Designing a nanobody against an archaeal DUF5611 protein

The target is a DUF5611 domain-containing protein from Archaea.

Target sequence: MQQYDIKRGLQENLEKEKLKATAQNVFGKADEKDGKLVISFGALKELKVWSEGKKLCVDTTMDTSVGNDIAAQTIKAYNTFLERVTGLTSKERGKKAQKAAKEGKL

Starting nanobody, numbered sequentially along the chain: QVQLAESGGGLVQPGGSLRLSCSASGGSGEIDAMGWYRQAPGKQRELVASIFLFLGVSTNYADSVKGRFTISRDNVEKRVYLEMNNLKPEDTAVYYCNAIEEDTQYWGQGTQVTVSS

In silico complex, binder last:
Amino acid sequence: MQQYDIKRGLQENLEKEKLKATAQNVFGKADEKDGKLVISFGALKELKVWSEGKKLCVDTTMDTSVGNDIAAQTIKAYNTFLERVTGLTSKERGKKAQKAAKEGKL
Amino acid sequence: QVQLAESGGGLVQPGGSLRLSCSASGGSGEIDAMGWYRQAPGKQRELVASIFLFLGVSTNYADSVKGRFTISRDNVEKRVYLEMNNLKPEDTAVYYCNAIEEDTQYWGQGTQVTVSS
């Protein structure tokens, strides 16, 4: 599981209907189960998305049998989704993820 | 721009071993994947092994090399290795390093591996 901070002024992006609309726009389809969005896209066998407090939460399961073309498309879509929801670029999120990577939680 | 440099190719007898190395330099972002493809004359380029660094670390191998080849990474040097053991004539090909930075793929120049008695 990973958690992402939301840029000031964008907390409404975590509202359930808006979050689902963003996921549908980026990934094409988003189902709902147990209060979480469930997505399958490219190399993401399963992406679960929800909010806790003021943070975006994700849980991912990767399909490592895909080639690098599909992997690149998946990375682009995932980063596009996170940027639209959080207002933070992949590089800005990368600085925050460095702490988690040191702890082996990525 | 990411630049990839391969080394370690050569001529080896069947049953022998080689270790390929690939280093990445340049670029402005995180490397999200690195791996090895190969292309034999008259054939399409095929995946040999990859290591995904996106959302954790995982590896993938072509069925034809499972148990014989091992991909590994040196985080400090932005380098990947391919240990190739029990080499067969069918492994003869040009081996290309591949990397993904964000959503862009980069390719090395290739290194020849020849398995022949």
């Amino acid at each position: 599981m990973q958690q992402y901070d939301i840029k000031r002024g964008l907390q409404e992006n975590l509202e359930k209907e808006k979050l689902k609309a963003t996921a549908q726009n980026v990934f094409g389809k988003a189902d709902e189960k147990d209060g979480k969005l469930v997505i399958s896209f490219g190399a993401l066998k399963e992406l679960k998305v929800w909010s806790e407090g003021k943070k975006l939460c994700v849980d991912t399961t990767m399909d490592t049998s895909v080639g690098n073309d599909i992997a690149a498309q998946t990375i682009k879509a995932y980063n596009t989704f996170l940027e639209r929801v959080t207002g933070l670029t992949s590089k800005e999120r990368g600085k925050k993820a460095q702490k988690a990577a040191k702890e082996g939680k990525l | 721009q990411v630049q990839l440099a391969e080394s370690g190719g050569g001529l080896v007898q069947p049953g022998g071993s080689l270790r390929l190395s690939c280093s990445a330099s340049g670029g402005s972002g995180e490397i999200d994947a690195m791996g090895w493809y190969r292309q034999a004359p008259g054939k399409q380029r095929e995946l040999v092994a990859s290591i995904f660094l996106f959302l954790g670390v995982s590896t993938n191998y072509a069925d034809s090399v499972k148990g014989r080849f091992t991909i590994s990474r040196d985080n400090v040097e932005k380098r990947v290795y391919l240990e190739m053991n029990n080499l067969k004539p069918e492994d003869t090909a040009v081996y290309y390093c591949n990397a993904i930075e964000e959503d862009t793929q980069y390719w090395g120049q290739g290194t020849q591996v020849t398995v022949s008695s």

All structures and binding outcomes here are computed predictions, and nothing has been measured.

Step 1 changes the binder's Leu55 to Ile in CDR2 and Asn98 to Gln in CDR3, and ranks worse than the start. Leu55 rests against target Thr60 and Tyr78, while Asn98 hydrogen bonds to target Asn68. The variant cannot be placed reliably, so its contacts offer no explanation. The start remains the parent sequence, which is replaced only when a variant ranks better.

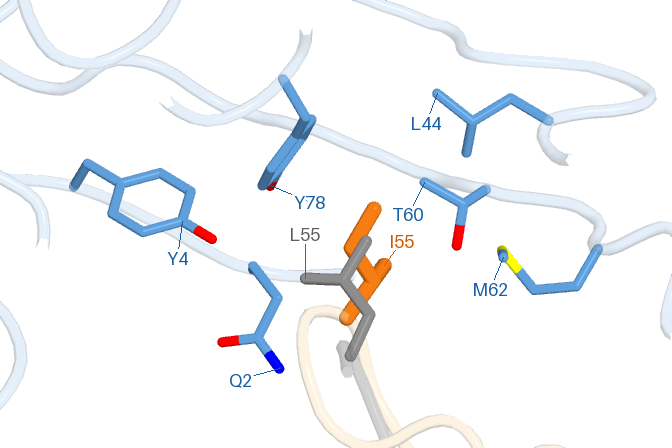
Leu55 to Ile near target Thr60 and Tyr78, with the old side chain gray, the new one orange and target residues blue. Here and below, any dashes link polar atoms that lie close in one sampled model; only those that persist from model to model count as bonds in the text.

In step 2, Phe54 to Trp in CDR2 and Asp103 to Ser in CDR3 improve the modelled interface. Phe54 covers target Ile75 and Tyr78; the larger indole also reaches target Leu44, Met62 and Thr74. Ser103 keeps the contact with target Lys76 and adds Ile75. Fuller coverage of this largely nonpolar patch is a plausible cause, though neither change is tested alone. Both carry forward.

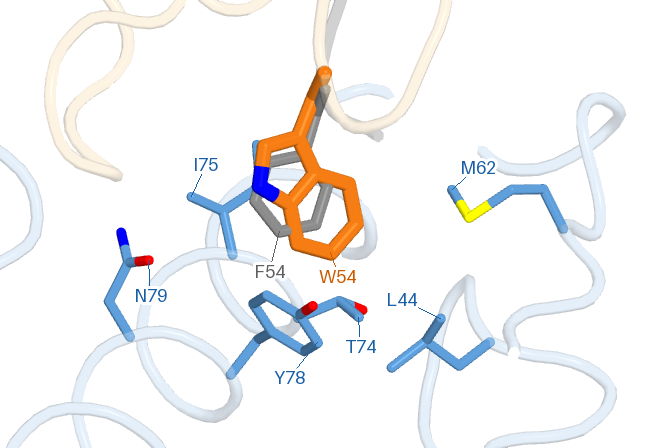
Phe54 to Trp among target Leu44, Met62, Thr74, Ile75 and Tyr78.

Step 3 pairs Phe52 to Trp in CDR2 with Asn98 to Tyr, and ranks better. Where Phe52 meets target Ala71, Trp52 extends over target Ala43, Met62, Thr64 and Val66 too. Tyr98 preserves the hydrogen bond to target Asn68. The added burial probably outweighs some lost packing by binder Ile100 and Ser103, and both changes join the parent sequence.

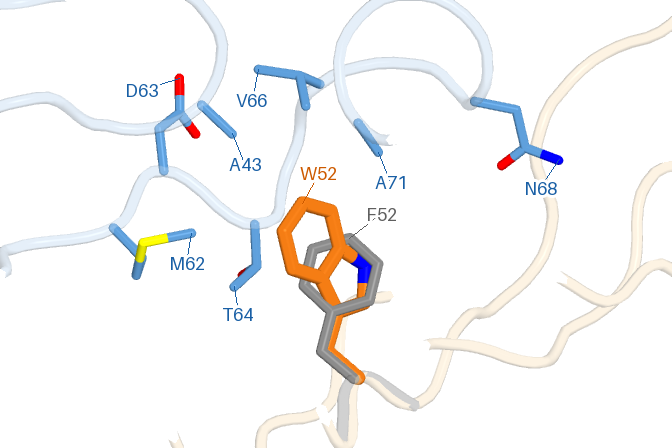
Phe52 to Trp beside target Ala43, Met62, Thr64, Val66 and Ala71.

With Asp32 to Phe in CDR1 and Trp54 to Arg, step 4 ranks far worse. Phe32 extends its position's reach from target Ile75 to Tyr78 and Asn79. Arg54, however, leaves the nonpolar patch and only grazes target Gln2 and Tyr4. A flexible, charged side chain is probably a poor substitute for the ring.

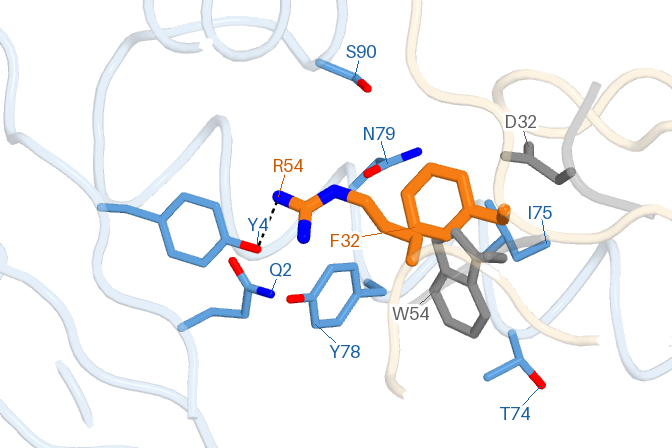
Trp54 to Arg and Asp32 to Phe, with target Gln2, Tyr4, Ile75 and Tyr78.

Step 5 tries Trp52 to Glu and Leu55 to Pro, and the modelled interface deteriorates sharply. No dependable binding geometry emerges. Glutamate would bring charge to the surface around target Met62 and Ala71, and proline could distort CDR2, but both explanations are inferences.

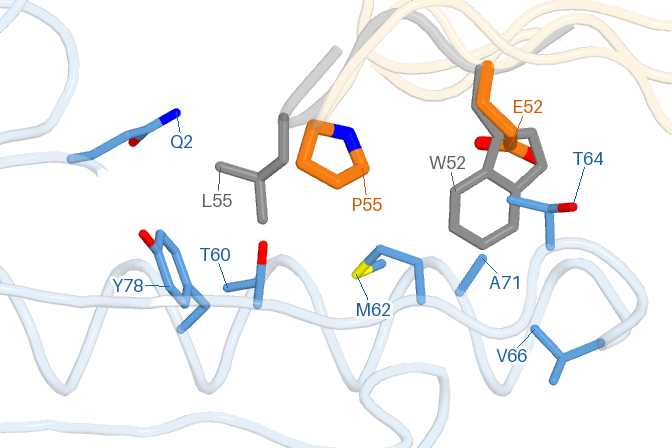
Leu55 to Pro and Trp52 to Glu, overlaid on the earlier pose near target Thr60, Met62, Ala71 and Tyr78.

Trp52 to Leu and Ser103 to Arg, in step 6, rank far worse. The placement is again too uncertain to read contacts from. Leucine may be too small to replace the indole, or Arg103 may be repelled by target Lys76, which Ser103 touches.

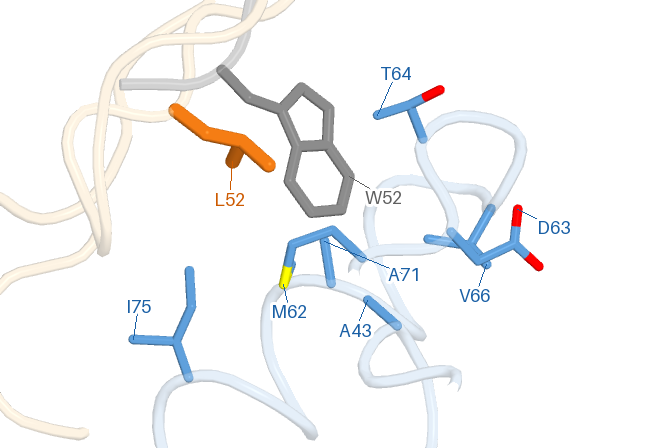
Trp52 to Leu near target Ala43, Met62, Val66 and Ala71.

Step 7 combines Trp52 to Phe, Ser58 to Asn in CDR2 and Ile100 to Val in CDR3, and ranks far worse. Asn58 sits more firmly against target Thr64, as does Val100 against target Ala72 and Ile75, but Phe52 falls short of target Ala43 and Val66. Together with step 3, this suggests that ring size matters at binder position 52.

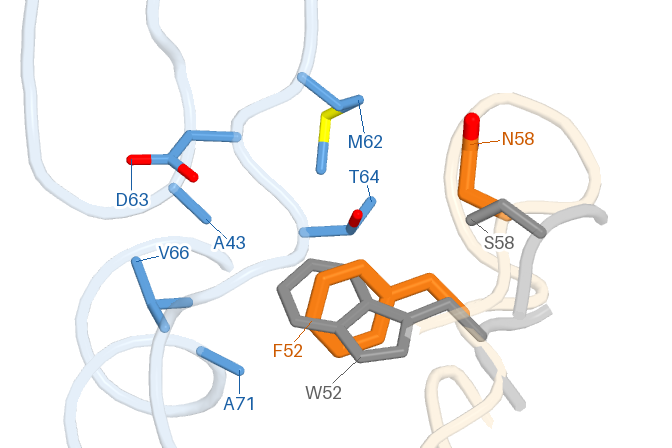
Trp52 to Phe and Ser58 to Asn, with target Ala43, Met62, Thr64 and Val66.

Step 8 makes Ala33 to Val in CDR1 and Gly56 to Ser in CDR2, and the modelled interface improves greatly. Direct contacts hardly explain this: neither old residue engages the target steadily, nor does Ser56, and Val33 only brushes target Ile75. Elsewhere, Trp52 gains a hydrogen bond to the target Thr64 backbone, and the Leu55 backbone gains one to target Gln2. The changes may help shape the loops, and both are kept.

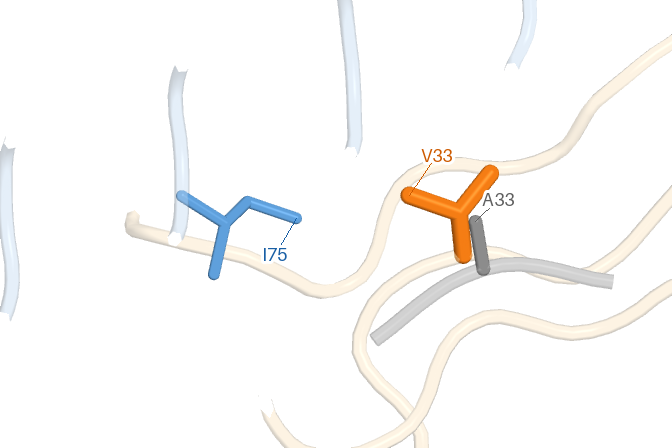
Ala33 to Val next to target Ile75.

In step 9, Ser58 to Lys and Gln105 to Asp in CDR3 leave the ranking about level. Lys58 makes fuller contact with target Thr64. Asp105 still hydrogen bonds to target Asn68, but trades the bond to target Asp69 for a close approach of negative charges. The effects may cancel, and neither change is kept.

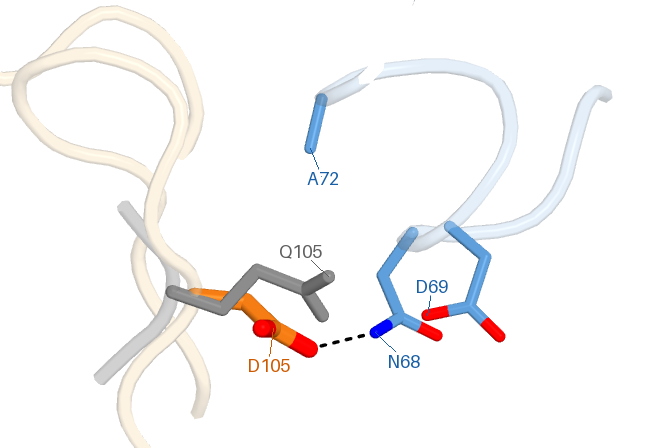
Gln105 to Asp beside target Asn68, Asp69 and Ala72.

Step 10 brings Ser50 to Thr in CDR2, Leu55 to His and Ile100 to Asp, and ranks worse. Thr50, like serine, only skims target Thr64. His55 stays against target Thr60 and Tyr78 but loses the backbone bond to target Gln2, while Asp100 loosens the packing against target Ala71 and Ala72. A carboxylate probably suits that nonpolar helix face poorly.

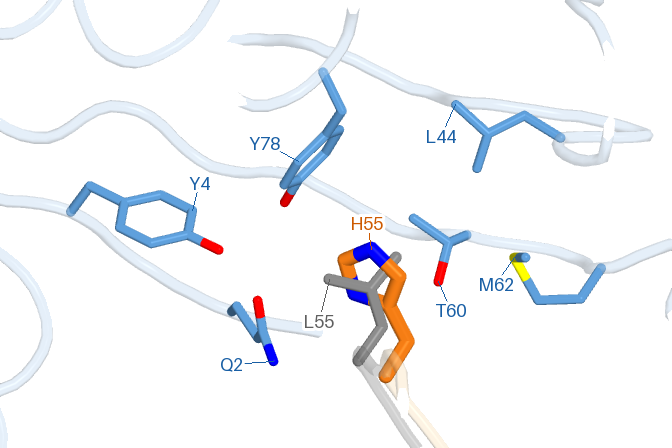
Leu55 to His near target Gln2, Thr60 and Tyr78.

With Ser28 to Pro in CDR1 and Trp54 to His in step 11, the modelled interface deteriorates. Binder position 28 grazes target Lys91 either way. His54 gives up target Met62, Thr74, Ile75 and Tyr78 for a faint contact with Gln2, suggesting that a small polar ring cannot hold this patch.

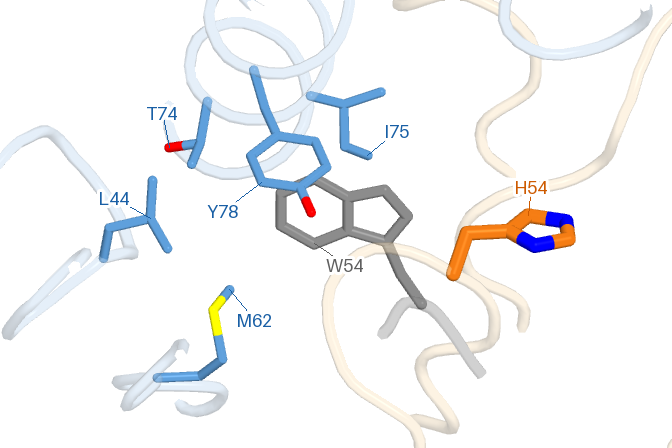
Trp54 to His among target Met62, Thr74, Ile75 and Tyr78.

Step 12, Glu30 to Val in CDR1 plus Leu55 to Tyr, ranks far worse. Binder position 30 remains peripheral. Tyr55 leaves target Thr60 and Tyr78 for Met1, Gln2 and a hydrogen bond to Asp59, and both CDR2 tryptophans lose some existing contacts. Tyrosine may be too bulky for the leucine's site.

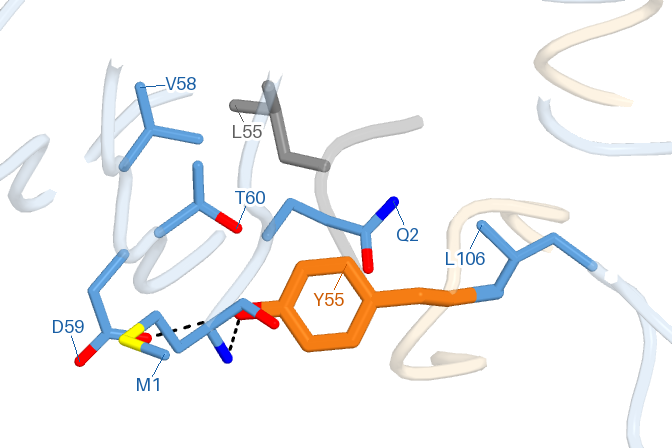
Leu55 to Tyr near target Met1, Gln2 and Asp59, with the old binder overlaid on the new pose.

Step 13 tests Ser28 to Asp and Trp54 to Phe, and ranks about the same. Asp28 stays in marginal contact with target Lys91. Phe54 loses target Thr74 but holds Met62, Ile75 and Tyr78, so a nonpolar aromatic ring seems sufficient here. That cautions against crediting step 2 to tryptophan alone. The parent sequence stands.

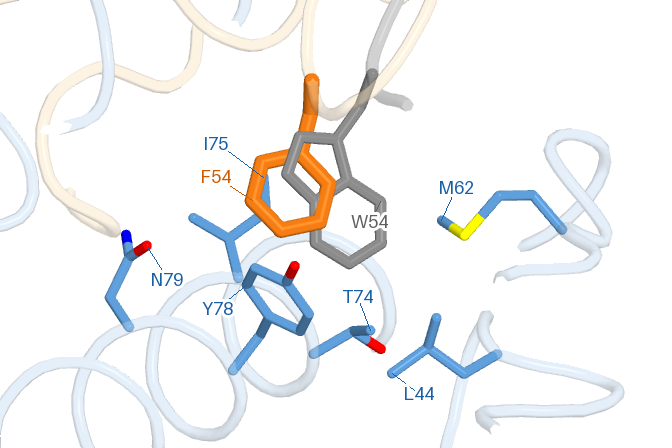
Trp54 to Phe with target Met62, Thr74, Ile75 and Tyr78.

Ser103 to Thr and Gln105 to Val make little difference to the ranking in step 14. Thr103 touches target Ile75 as well as Lys76. Val105 still meets target Asn68 but cannot make glutamine's hydrogen bonds to it and Asp69. Those bonds appear dispensable, or are offset by new packing. Neither change carries forward.

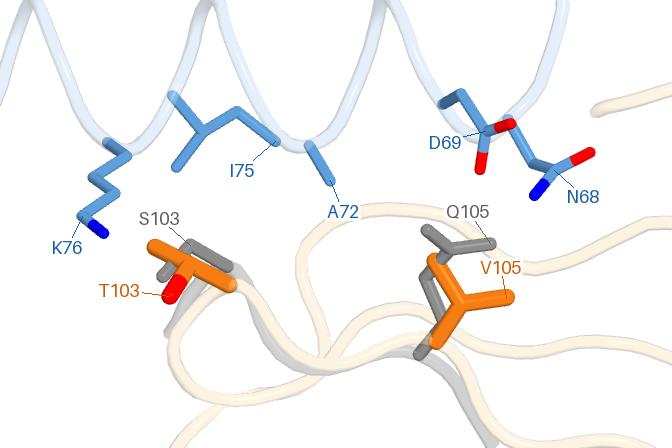
Ser103 to Thr and Gln105 to Val along target Asn68, Asp69, Ile75 and Lys76.

Step 15 introduces Ser50 to His, Ser58 to Asp and, in CDR3, Glu101 to Tyr, and ranks about level. Both serines only brush target Thr64, whereas His50 hydrogen bonds to its backbone and Asp58 to its side chain. Binder position 101 has no lasting contact either way. Trp52 and Leu55 lose hydrogen bonds, possibly balancing the gains, and the parent sequence is unchanged.

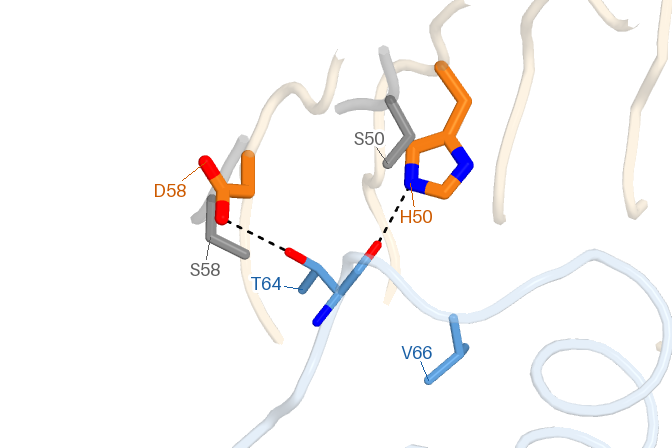
Ser50 to His and Ser58 to Asp near target Thr64 and Val66.

In step 16, Leu55 to Asp and Ser58 to His make the modelled interface deteriorate severely. Both new residues hydrogen bond to target Thr60, but Asp55 loses target Tyr78 and lies close to target Asp59. Binder Tyr37 and Trp52 also lose bonds to the target backbone. Repulsion and lost nonpolar packing probably cost more than the new bonds return.

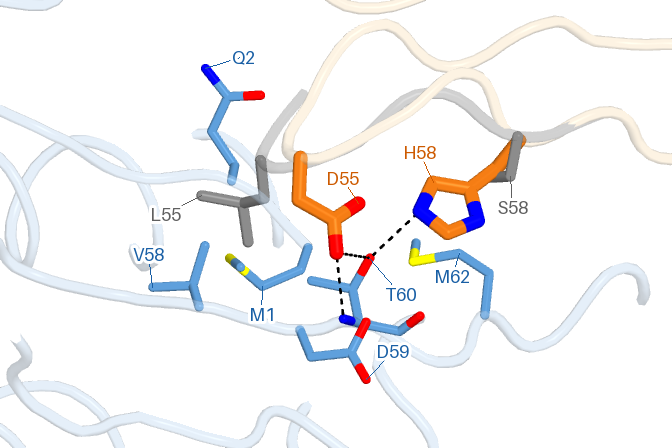
Leu55 to Asp and Ser58 to His near target Asp59, Thr60 and Met62, with the old binder overlaid on the new pose.

Step 17 combines Ser50 to His, Ser58 to Asp and Ser103 to Ala, and ranks better. His50, Asp58 and framework Asn60 gain hydrogen bonds to target Thr64, while Ala103 and Trp52 pick up target Ile75. Unlike in step 15, Leu55 stays against target Thr60. The polar network may pay off when the surrounding packing holds. All three changes enter the parent sequence.

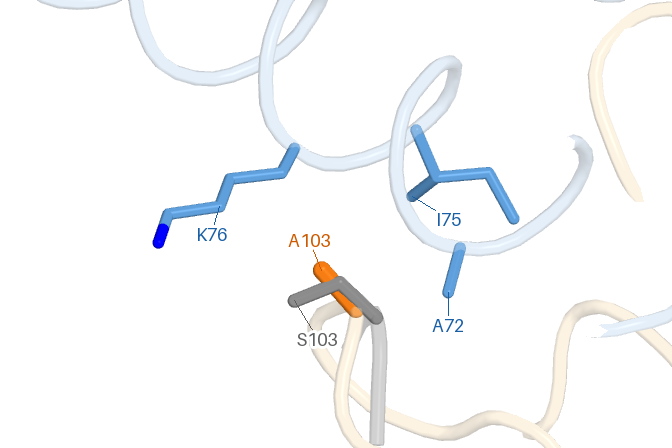
Ser103 to Ala beside target Ala72, Ile75 and Lys76.

With Glu102 to Gln in CDR3 and Ala103 to Ser, step 18 ranks about the same and is not kept. Gln102 retains the hydrogen bond to target Ser90, so the charge seems unnecessary. Ser103 holds target Lys76 but loses Ile75, which suggests that alanine alone does not account for step 17.

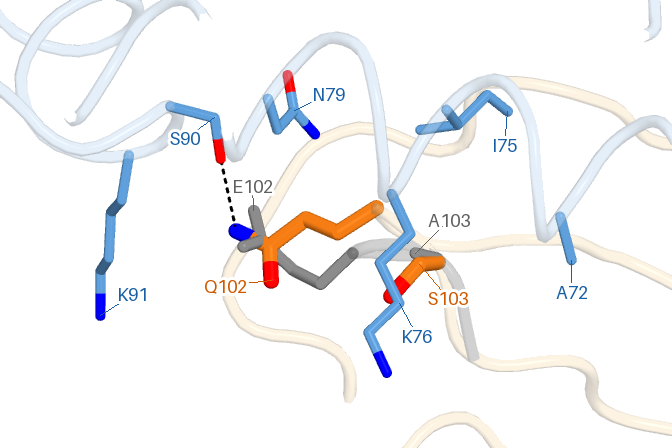
Ala103 to Ser and Glu102 to Gln, with target Ile75, Lys76 and Ser90.

Step 19 makes His50 to Ser, Trp54 to Phe and Asp58 to Gly, and ranks worse. Binder positions 50, 58 and 60 lose their hydrogen bonds to target Thr64, and Phe54 misses target Thr74. Since phenylalanine is tolerated in step 13, the dismantled network is the likelier cause.

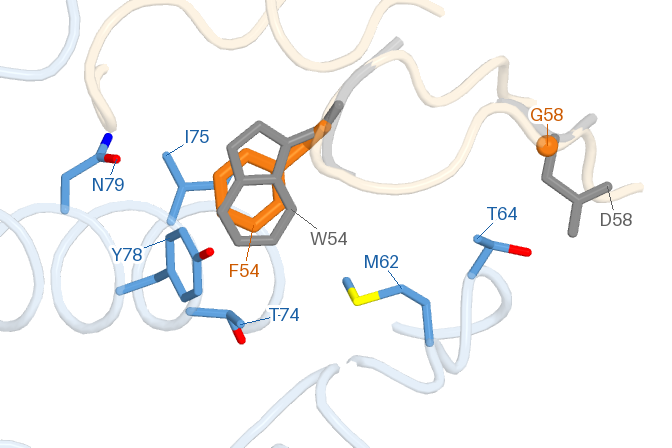
Trp54 to Phe and Asp58 to Gly near target Met62, Thr64, Thr74 and Tyr78.

The best design is the one from step 17, which ranks far better than the start and has a confidently predicted interface. It carries Val33, His50, Trp52, Trp54, Ser56, Asp58, Tyr98 and Ala103.

Final sequence: QVQLAESGGGLVQPGGSLRLSCSASGGSGEIDVMGWYRQAPGKQRELVAHIWLWLSVDTNYADSVKGRFTISRDNVEKRVYLEMNNLKPEDTAVYYCYAIEEATQYWGQGTQVTVSS

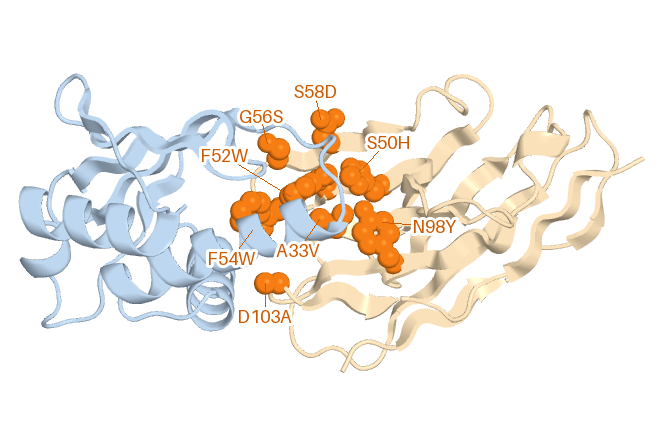
The final complex, with the target pale blue, the binder pale orange and side chains that differ from the start as orange spheres.

Against this target, the predictions favor a hydrophobic CDR2 core: tryptophan at 52 across target Ala43, Met62 and Ala71, tryptophan or phenylalanine at 54 against target Ile75 and Tyr78, and leucine at 55 against target Thr60 and Tyr78. Beside it, they favor His50, Asp58 and Asn60 as hydrogen bond partners for target Thr64, and the Val33 and Ser56 pair, whose benefit seems indirect.

Binder Tyr37, Tyr98 and Gln105 gather around target Asn68, and nonpolar Ile100 covers target Ala71 and Ala72. Binder positions 28, 102 and 105 look tolerant, as does 103 with small neutral residues. Although the changes always come in groups, the predictions argue against shrinking 52, placing polar or charged side chains at 54 or 100, and replacing Leu55, particularly with proline, a bulky ring or an acid near target Asp59.